Researcher: The target is an amino-acid N-acetyltransferase, and the site is an exposed strand with the helices and loops around it.

The target's sequence is: MTDWKYPVRRARTSDVPFIQELSEPLVNERVLLGKDRVVLYGAVQEFRIAEDGEGNAIGCGALHVMWDDLAEVRTLAVAQEWLGKGVGHHILERLENDARELGLSRLFCLTFEIDFFARHGFHPIGEKVVDPEVYAELLRSPDEGVAEFLDLARVKPNTLGNTRMLKML

The starting design, a 70-residue minibinder, is: SGPWLLRAENTEEVRRIVEKYPIFKKARKSVINGKILPVSGDEEIIREMIEILKREIGAERFKYRLFKIY

In silico complex, binder last:
Amino acid sequence: MTDWKYPVRRARTSDVPFIQELSEPLVNERVLLGKDRVVLYGAVQEFRIAEDGEGNAIGCGALHVMWDDLAEVRTLAVAQEWLGKGVGHHILERLENDARELGLSRLFCLTFEIDFFARHGFHPIGEKVVDPEVYAELLRSPDEGVAEFLDLARVKPNTLGNTRMLKML
Amino acid sequence: SGPWLLRAENTEEVRRIVEKYPIFKKARKSVINGKILPVSGDEEIIREMIEILKREIGAERFKYRLFKIY
């Protein structure tokens, strides 16, 4: 038996507090707290949760669809006590399979962990990533992940040290 | 390598310590939201933060989780 011993499952709404604390909101705490949680409940289907053998969450990751052929891998995190056991790779594999089932052809991530994603076939992005017509449509998105993908001026102060990476599925 | 996420219970003691020590300004932190204070940063900075919190609160009393962010 060489199957993954720790399940990676779809998130439930009961996981939203856990996910919220890993997502590092950039908003005014008094004004946007309720909105942030409402947004996460609306996005709960993007998330996958890794569990230990007792049902405790030990990691997560999300797949955020950006366009008809493209999604972002975001919020990939693993608890310290479970490092070195393949949990992060297993979460990413699940997200990649989910992306293929959706019919996507490309995955984007913004990361400090270049070697981790490179082992999964991600490569740093060059200058041109989409056709001009698609670029114009993506500019209409308020999503910060889309802005990071396009490398827009409004996100450059917030991307210090991160690398934009892309994988063809 | 990459940033780590420290999740600690957002008690009065934790809030006071965070405001007292300049190191907590060096790490990216989210807005405090209810009972948990998530703080992210480089491994060295996060470990120093943990040592400060353990010293001020007590190693057996300070509860936290640490996550690797990819």
């Amino acid at each position: 038996m060489t199957d993954w011993k720790y399940p990676v499952r779809r998130a439930r709404t009961s996981d939203v507090p856990f996910i919220q604390e890993l997502s590092e909101p950039l908003v005014n705490e008094r004004v946007l707290l309720g909105k942030d949680r409402v947004v996460l409940y609306g996005a709960v289907q993007e998330f996958r949760i890794a569990e230990d053998g007792e049902g405790n969450a030990i990691g997560c990751g999300a797949l955020h669809v950006m366009w008809d052929d493209l999604a972002e891998v975001r919020t990939l995190a693993v608890a310290q006590e479970w490092l070195g056991k393949g949990v992060g790779h297993h979460i990413l594999e699940r997200l990649e399979n989910d992306a293929r089932e959706l019919g996507l052809s490309r995955l984007f991530c913004l990361t400090f962990e270049i070697d981790f994603f490179a082992r999964h076939g991600f490569h740093p992005i060059g200058e041109k990533v989409v056709d001009p017509e698609v670029y114009a449509e993506l500019l209409r998105s308020p999503d910060e992940g889309v802005a990071e993908f396009l490398d827009l001026a409004r996100v450059k102060p917030n991307t210090l040290g991160n690398t934009r990476m892309l994988k063809m599925l | 390598s990459g940033p780590w996420l420290l999740r600690a219970e957002n008690t009065e003691e934790v809030r006071r310590i965070v405001e007292k020590y300049p190191i907590f300004k060096k790490a990216r932190k989210s807005v405090i939201n209810g009972k948990i204070l998530p703080v992210s940063g480089d491994e060295e900075i996060i470990r120093e933060m943990i040592e400060i919190l353990k010293r001020e609160i007590g190693a057996e009393r300070f509860k936290y989780r640490l996550f690797k962010i990819y």

How do they fit together?

Modeller: All the structures and outcomes here are predictions, with no experiment behind them. Binder Leu66, Lys68 and Tyr70 make backbone hydrogen bonds with target Gln80, Val78 and Leu76, pairing strand with strand. Alongside, the binder's sheet lies against the target helix carrying Glu21, Leu22 and Pro25.

Researcher: Each candidate mutates the best design so far, beginning with Ile32Leu, Pro38Val and Tyr70Glu. Ile32 and Pro38 only graze the target, while Tyr70 lies among target Leu76, Val78, Glu113, Phe116 and Phe117. What happens?

Modeller: Predicted affinity falls sharply, and no reliable pose emerges. Glutamate in a largely hydrophobic pocket, beside target Glu113, is the likeliest cause, though the mutations are not separated.

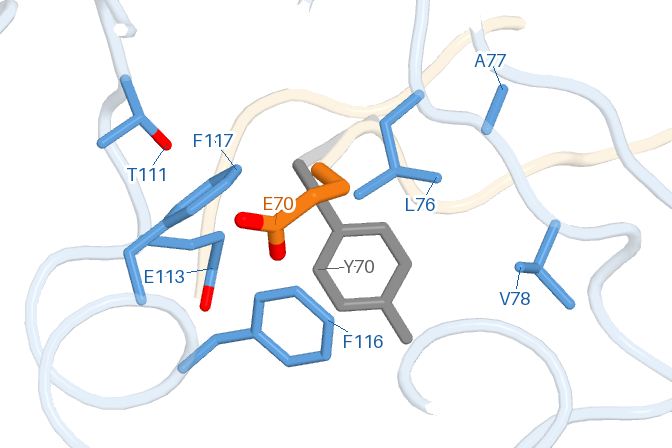
Tyr70Glu is overlaid on the earlier pose, with the old side chain gray, the new one orange, and target residues including Leu76, Glu113 and Phe116 blue. These views use one predicted model apiece and draw its polar contacts as dashes; the text counts only contacts that most of the models share.

Researcher: What about Pro3Leu and Val31Leu? Pro3 rests on target Phe112, and Val31 skims target Val27 and Glu29.

Modeller: The pair is strongly disfavored by the calculation, which cannot place the binder with confidence. Losing proline's rigidity or crowding the sheet might matter, but the contacts do not settle it.

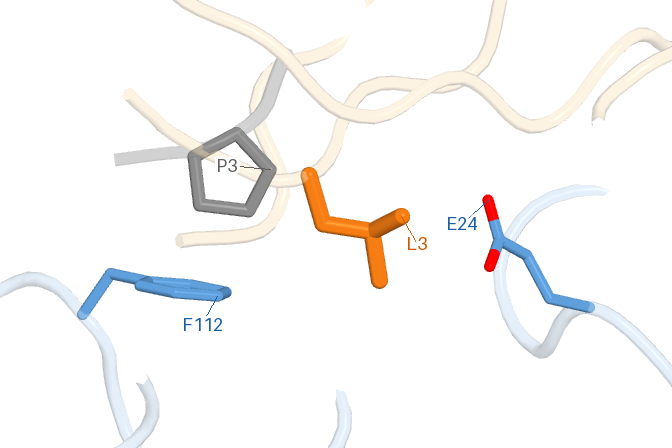
Pro3Leu is overlaid on the earlier pose near target Glu24 and Phe112.

Researcher: And Ser1Ala, Leu5Glu and Ile36Leu? Ser1 grazes target Glu113, Leu5 sits against target Leu22, and Ile36 against target Glu21.

Modeller: This is computed to be unfavorable. Glu5 hardly reaches target Leu22, and Ala1 and Leu36 make no lasting contact. Binder Arg7 trades its salt bridge with target Glu21 for a hydrogen bond to that backbone, and binder Tyr70 loses its bond to target Thr111. An acid probably suits this hydrophobic contact poorly.

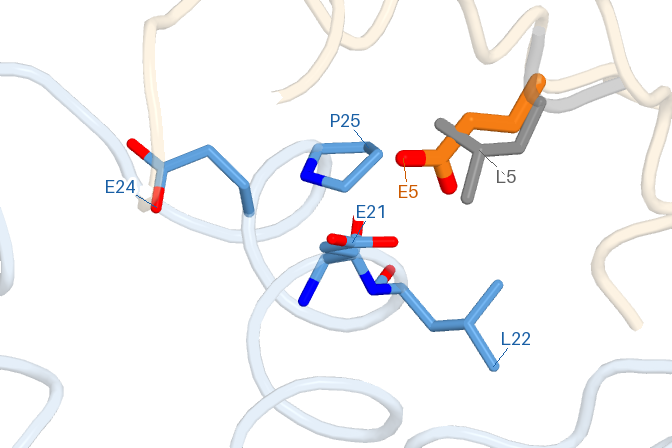
Leu5Glu is shown with target Glu21, Leu22 and Pro25.

Researcher: Take Arg7Asn, Pro38Leu and Arg47Asp. Arg7 has that salt bridge with target Glu21, Pro38 brushes the same glutamate, and Arg47 has no stable target partner.

Modeller: Predicted affinity rises, and all three are carried forward. Asn7 hydrogen-bonds to target Glu21, while Leu38 and Asp47 make no lasting contact. Binder Asn33 also bonds to Glu21 and binder Val39 meets target Pro25, although binder Arg65 loses its salt bridge with target Glu81. A shorter residue at position 7 may let the sheet settle against the helix, but no single mutation can take the credit.

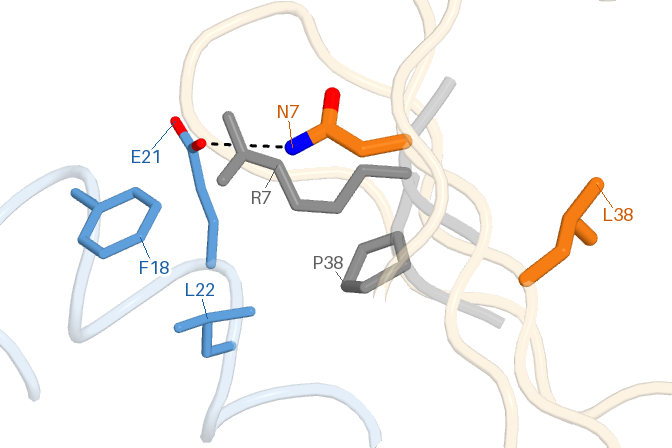
Arg7Asn and Pro38Leu are shown with target Phe18, Glu21 and Leu22.

Researcher: On that design, what do Leu5Tyr, Ser30Glu and Tyr70Arg do? Leu5 touches target Leu22 and Pro25, Ser30 also meets Pro25, and Tyr70 fills its pocket.

Modeller: They are computed to be highly unfavorable, leaving no dependable pose. Arginine would bring a charge among nonpolar side chains, and the other two may crowd the helix.

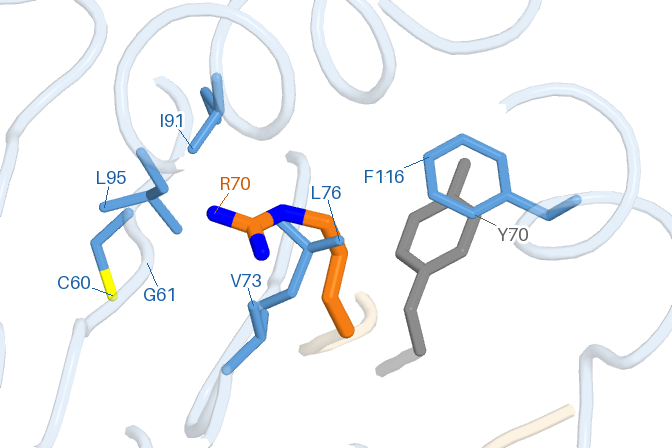
Tyr70Arg is overlaid on the earlier pose near target Val73, Leu76 and Phe116.

Researcher: How about Arg28Glu with Phe67Ala? Arg28 leans on target Asn28, and Phe67 nestles among target Phe18, Leu22, Val78 and Ala79.

Modeller: Predicted affinity falls steeply, and the binder's placement becomes uncertain. Alanine would probably leave the hydrophobic hollow between the target's helix and strand empty, though the charge reversal could contribute.

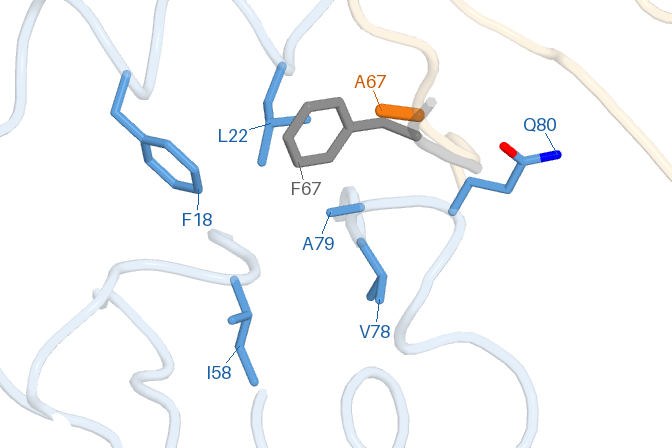
Phe67Ala is shown with target Phe18, Leu22, Val78 and Ala79.

Researcher: Suppose the residues in that hollow and in the pocket by target Phe116 both change, with Phe67Leu and Tyr70His.

Modeller: That candidate is heavily disfavored by the calculation, with no trustworthy pose. Leucine is smaller than phenylalanine, and histidine smaller and more polar than tyrosine, so either site may be underfilled.

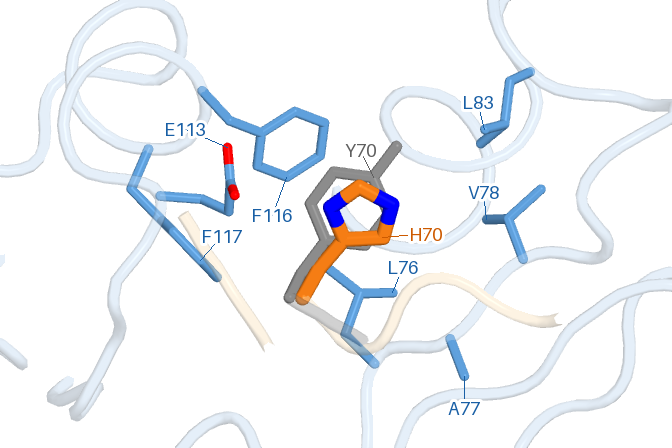
Tyr70His is overlaid on the earlier pose among target Leu76, Val78, Phe116 and Phe117.

Researcher: What of Arg28Asp, Ile32Glu and Val39Thr? Arg28 touches target Asn28, Ile32 lies across target Gln20, Glu21 and Glu24, and Val39 meets target Pro25.

Modeller: Predicted affinity falls a long way. Asp28 and Thr39 lose hold, and Glu32 keeps only target Gln20, now with a hydrogen bond. Gains elsewhere, including binder Arg65's salt bridge with target Glu81, do not compensate. Adding acids and removing nonpolar surface beside an acidic helix is plausibly costly.

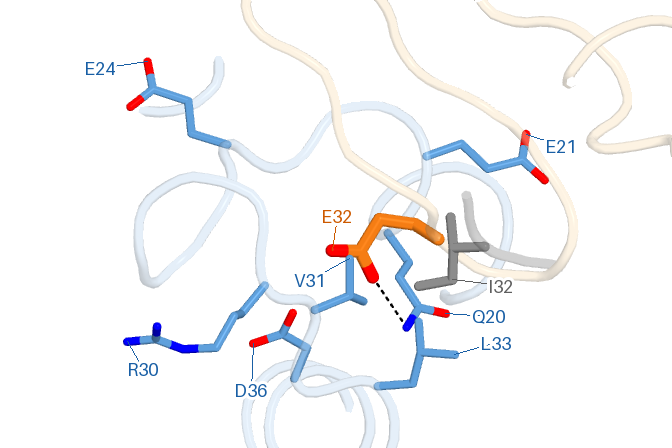
Ile32Glu is shown with target Gln20, Glu21 and Glu24.

Researcher: And Pro3Arg with Arg28Val, where the old residues touch target Phe112 and Asn28, respectively?

Modeller: The pair is disfavored by the calculation. Arg3 still rests on target Phe112, but Val28 has no steady partner. Binder Ile32 loses target Gln20 and Glu21, and binder Asn33 its bond to Glu21. That looser hold on the helix may outweigh contacts regained by binder Ile36 and Arg65.

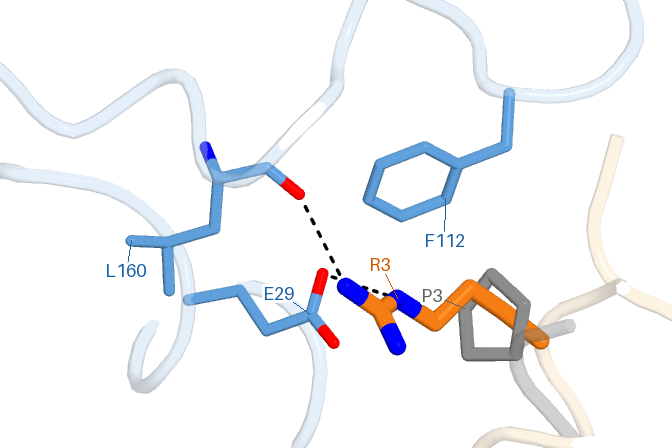
Pro3Arg is shown with target Glu29, Phe112 and Leu160.

Researcher: Consider Leu5Phe and Leu66Asn. Leu5 touches target Leu22 and Pro25, while Leu66 lies against target Gln80 and pairs with its backbone.

Modeller: This is computed to be very unfavorable, and no convincing complex forms. Phenylalanine may be too bulky against the helix, and asparagine, a poor strand former, may weaken the pairing.

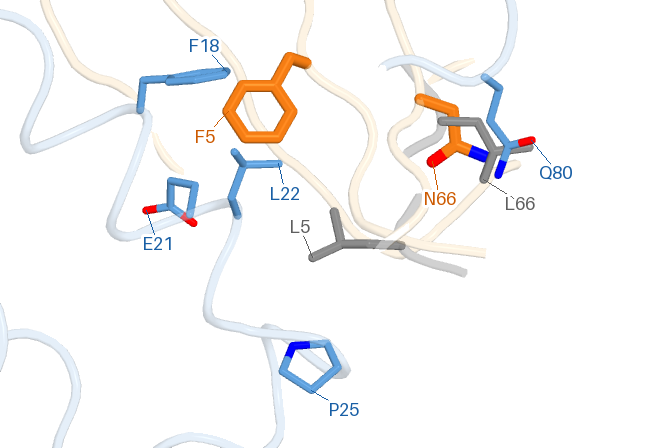
Leu66Asn and Leu5Phe are shown with target Leu22, Pro25 and Gln80.

Researcher: What follows from Val39Ile and Arg65Glu? Val39 touches target Pro25, and Arg65 hydrogen-bonds to the backbone of target Ala57.

Modeller: Predicted affinity falls. Ile39 keeps the proline contact, but Glu65 loses the hydrogen bond and sits near target Glu21, which suggests repulsion between like charges.

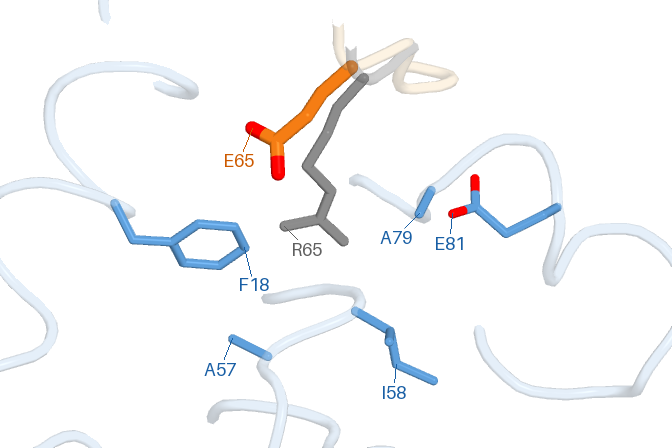
Arg65Glu is shown with target Phe18, Ala57 and Glu81.

Researcher: How do Gly2Tyr, Leu5Met and Leu66His fare? Gly2 skims target Phe112 and Glu113, Leu5 meets target Leu22 and Pro25, and Leu66 pairs with target Gln80.

Modeller: They are strongly disfavored by the calculation. Without a reliable pose the cause is unclear, though this is another combination that replaces both leucines.

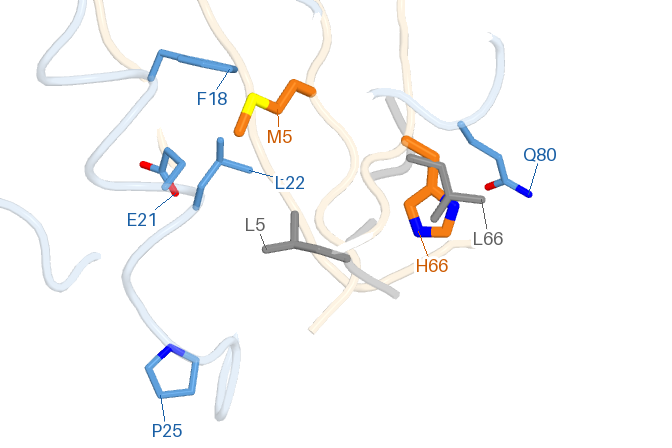
Leu66His and Leu5Met are shown with target Leu22, Pro25 and Gln80.

Researcher: Now Asn7Gln, Arg65Asn and Phe67Tyr. Asn7 bonds to target Glu21, Arg65 to target Ala57, and Phe67 occupies the hollow.

Modeller: Predicted affinity is essentially unchanged, so the best design so far stands. Gln7 keeps its hydrogen bond, Asn65 loses contact, and Tyr67 touches the same residues as phenylalanine. The hollow seems able to accept tyrosine in this setting.

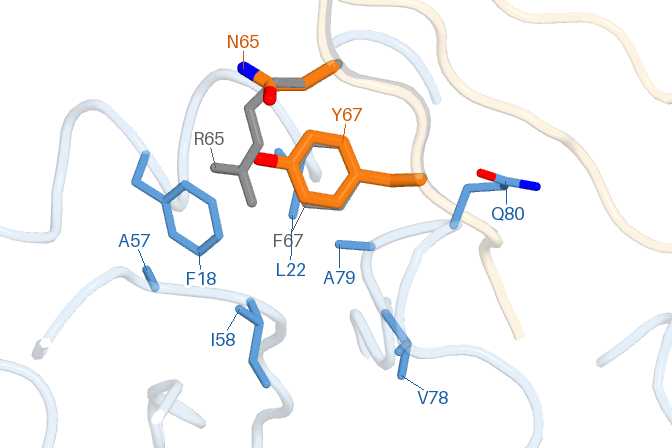
Phe67Tyr and Arg65Asn are shown with target Phe18, Leu22, Ala57 and Val78.

Researcher: What about Arg65Ile, Leu66Thr and Lys68Tyr? Arg65 bonds to target Ala57 and Leu66 to target Gln80. Lys68 pairs with target Val78, lies along Leu83 and forms a salt bridge with Glu113.

Modeller: The set is computed to be highly unfavorable, with the binder's position unresolved. Threonine and isoleucine suit strands, so lost side-chain interactions, including the salt bridge, seem a likelier cause than poor strand formation.

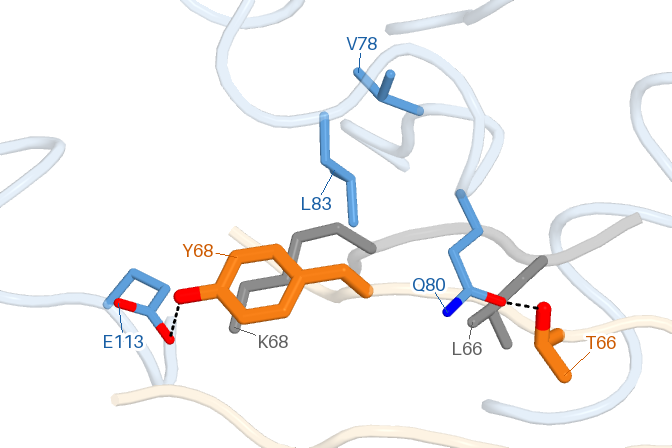
Lys68Tyr and Leu66Thr are shown with target Val78, Gln80, Leu83 and Glu113.

Researcher: And Arg28Tyr with Phe67Val, changing the contact with target Asn28 and the ring in the hollow?

Modeller: Predicted affinity falls sharply. Tyr28 lies on target Pro25, while Val67 reaches target Leu22 and Ala77 but loses Phe18, Val78 and Ala79. Valine appears too short to span the hollow.

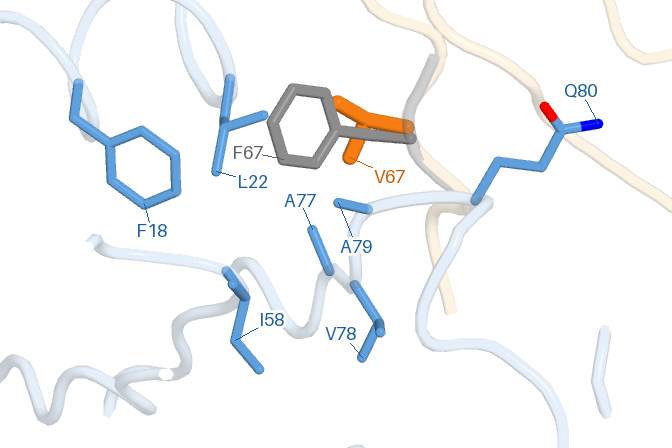
Phe67Val is shown with target Phe18, Leu22, Ala77 and Val78.

Researcher: Take Leu37Ile and Glu43Arg. Leu37 rests on target Glu21 and Pro25, and Glu43, on a binder helix, has no lasting target contact.

Modeller: This candidate is favored by the calculation and becomes the best design so far. Ile37 keeps both contacts, and Arg43 just brushes target Gln80. Binder Gly2, Ile32 and Asn33 gain contacts with target Glu113, Pro25 and Pro17, respectively, while binder Trp4 loses target Gln80 and binder Val39 loses Pro25. Isoleucine may steady its strand, or arginine may complement the acidic target; their effects cannot be separated.

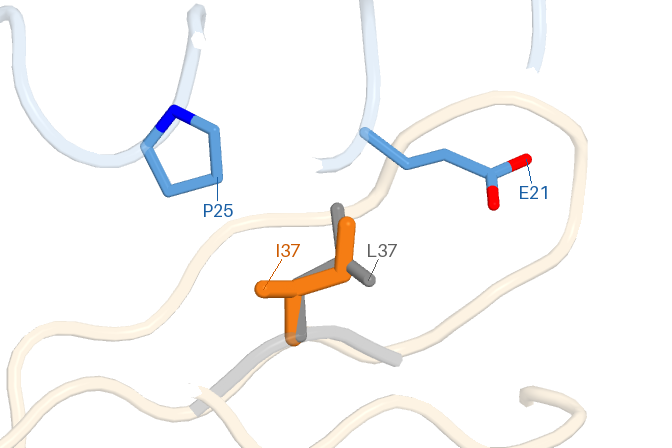
Leu37Ile is shown with target Glu21 and Pro25.

Researcher: From there, what do Leu5Phe and Tyr70Asp do? Leu5 touches target Leu22, and Tyr70 sits among target Leu76, Val78, Glu113 and Phe116.

Modeller: They are heavily disfavored by the calculation, and no credible pose results. Aspartate would remove the ring and put an acid near target Glu113, although phenylalanine's bulk may share the blame.

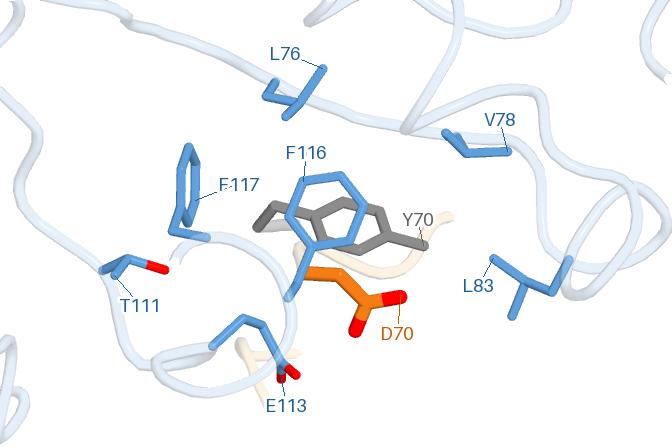
Tyr70Asp is overlaid on the earlier pose among target Leu76, Val78, Glu113 and Phe116.

Researcher: How about Pro3Met, Arg28Met and Phe67Met? Pro3 rests on target Phe112, Arg28 now only skims target Pro25, Asn28 and Leu160, and Phe67 fills the hollow.

Modeller: Predicted affinity holds about level, and the mutations are not kept. Met3 touches target Phe112 and Leu160, and Met28 grazes target Pro25 and Leu26. Met67 retains the ring's partners and adds target Ala77, suggesting that a long, flexible hydrophobic chain can stand in.

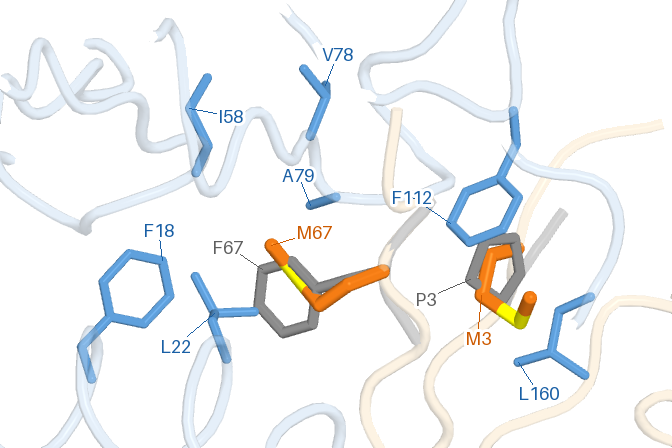
Phe67Met and Pro3Met are shown with target Phe18, Leu22, Phe112 and Leu160.

Researcher: And Asn33Tyr with Phe67Tyr? Asn33 hydrogen-bonds to target Glu21, Arg37 and the Pro17 backbone, while Phe67 is in the hollow.

Modeller: The pair is computed to be very unfavorable. Tyr33 lies against target Gln20 and Arg37 without those bonds. Tyr67 keeps the hollow's contacts, but binder Arg65 loses target Ala57. Since Phe67Tyr appears tolerated in another combination, the lost asparagine network is the likelier cause.

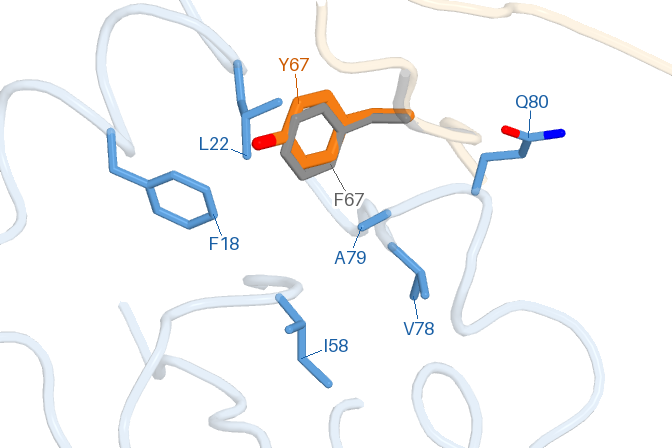
Phe67Tyr is shown with target Phe18, Leu22, Val78 and Ala79.

Researcher: Which design comes out best overall?

Modeller: The one carrying Arg7Asn, Leu37Ile, Pro38Leu, Glu43Arg and Arg47Asp. Its predicted affinity is far above the starting design's, and its interface is modelled with confidence.

Its sequence is: SGPWLLNAENTEEVRRIVEKYPIFKKARKSVINGKIILVSGDREIIDEMIEILKREIGAERFKYRLFKIY

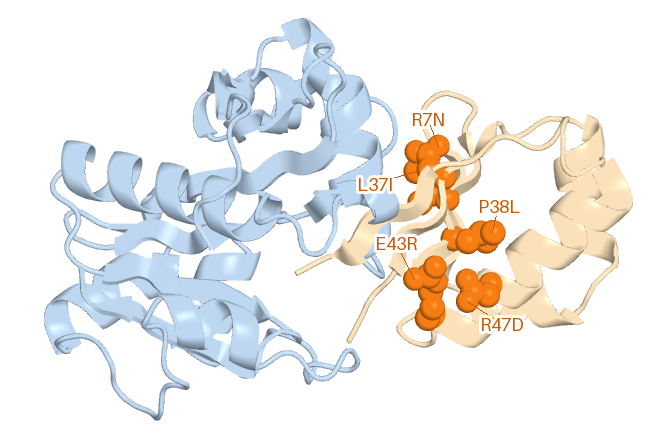
The final complex shows the target in pale blue and the binder in pale orange, with side chains that differ from the start as orange spheres.

Researcher: What does this target want from a binder?

Modeller: The predictions favor an edge strand, binder residues 66 to 70, paired with the target's backbone and anchored by large side chains. Position 67 needs enough hydrophobic reach to span target Phe18, Leu22, Val78 and Ala79: phenylalanine serves, and methionine or tyrosine can in some combinations. Tyrosine is preferred at 70, with Lys68 facing target Glu113 and leucines at 5 and 66.

Against the target helix, they favor hydrogen bonds from binder Asn7 and Asn33 and a salt bridge from binder Lys35, all to target Glu21, with nonpolar packing from binder Ile32 and Ile37.

Because the mutations come in groups, each preference is an inference. With that caveat, the predictions argue against small residues at binder position 67, charged residues or histidine at 70, tyrosine at 33, and acids at 5, 32 or 65, close to the target's glutamates.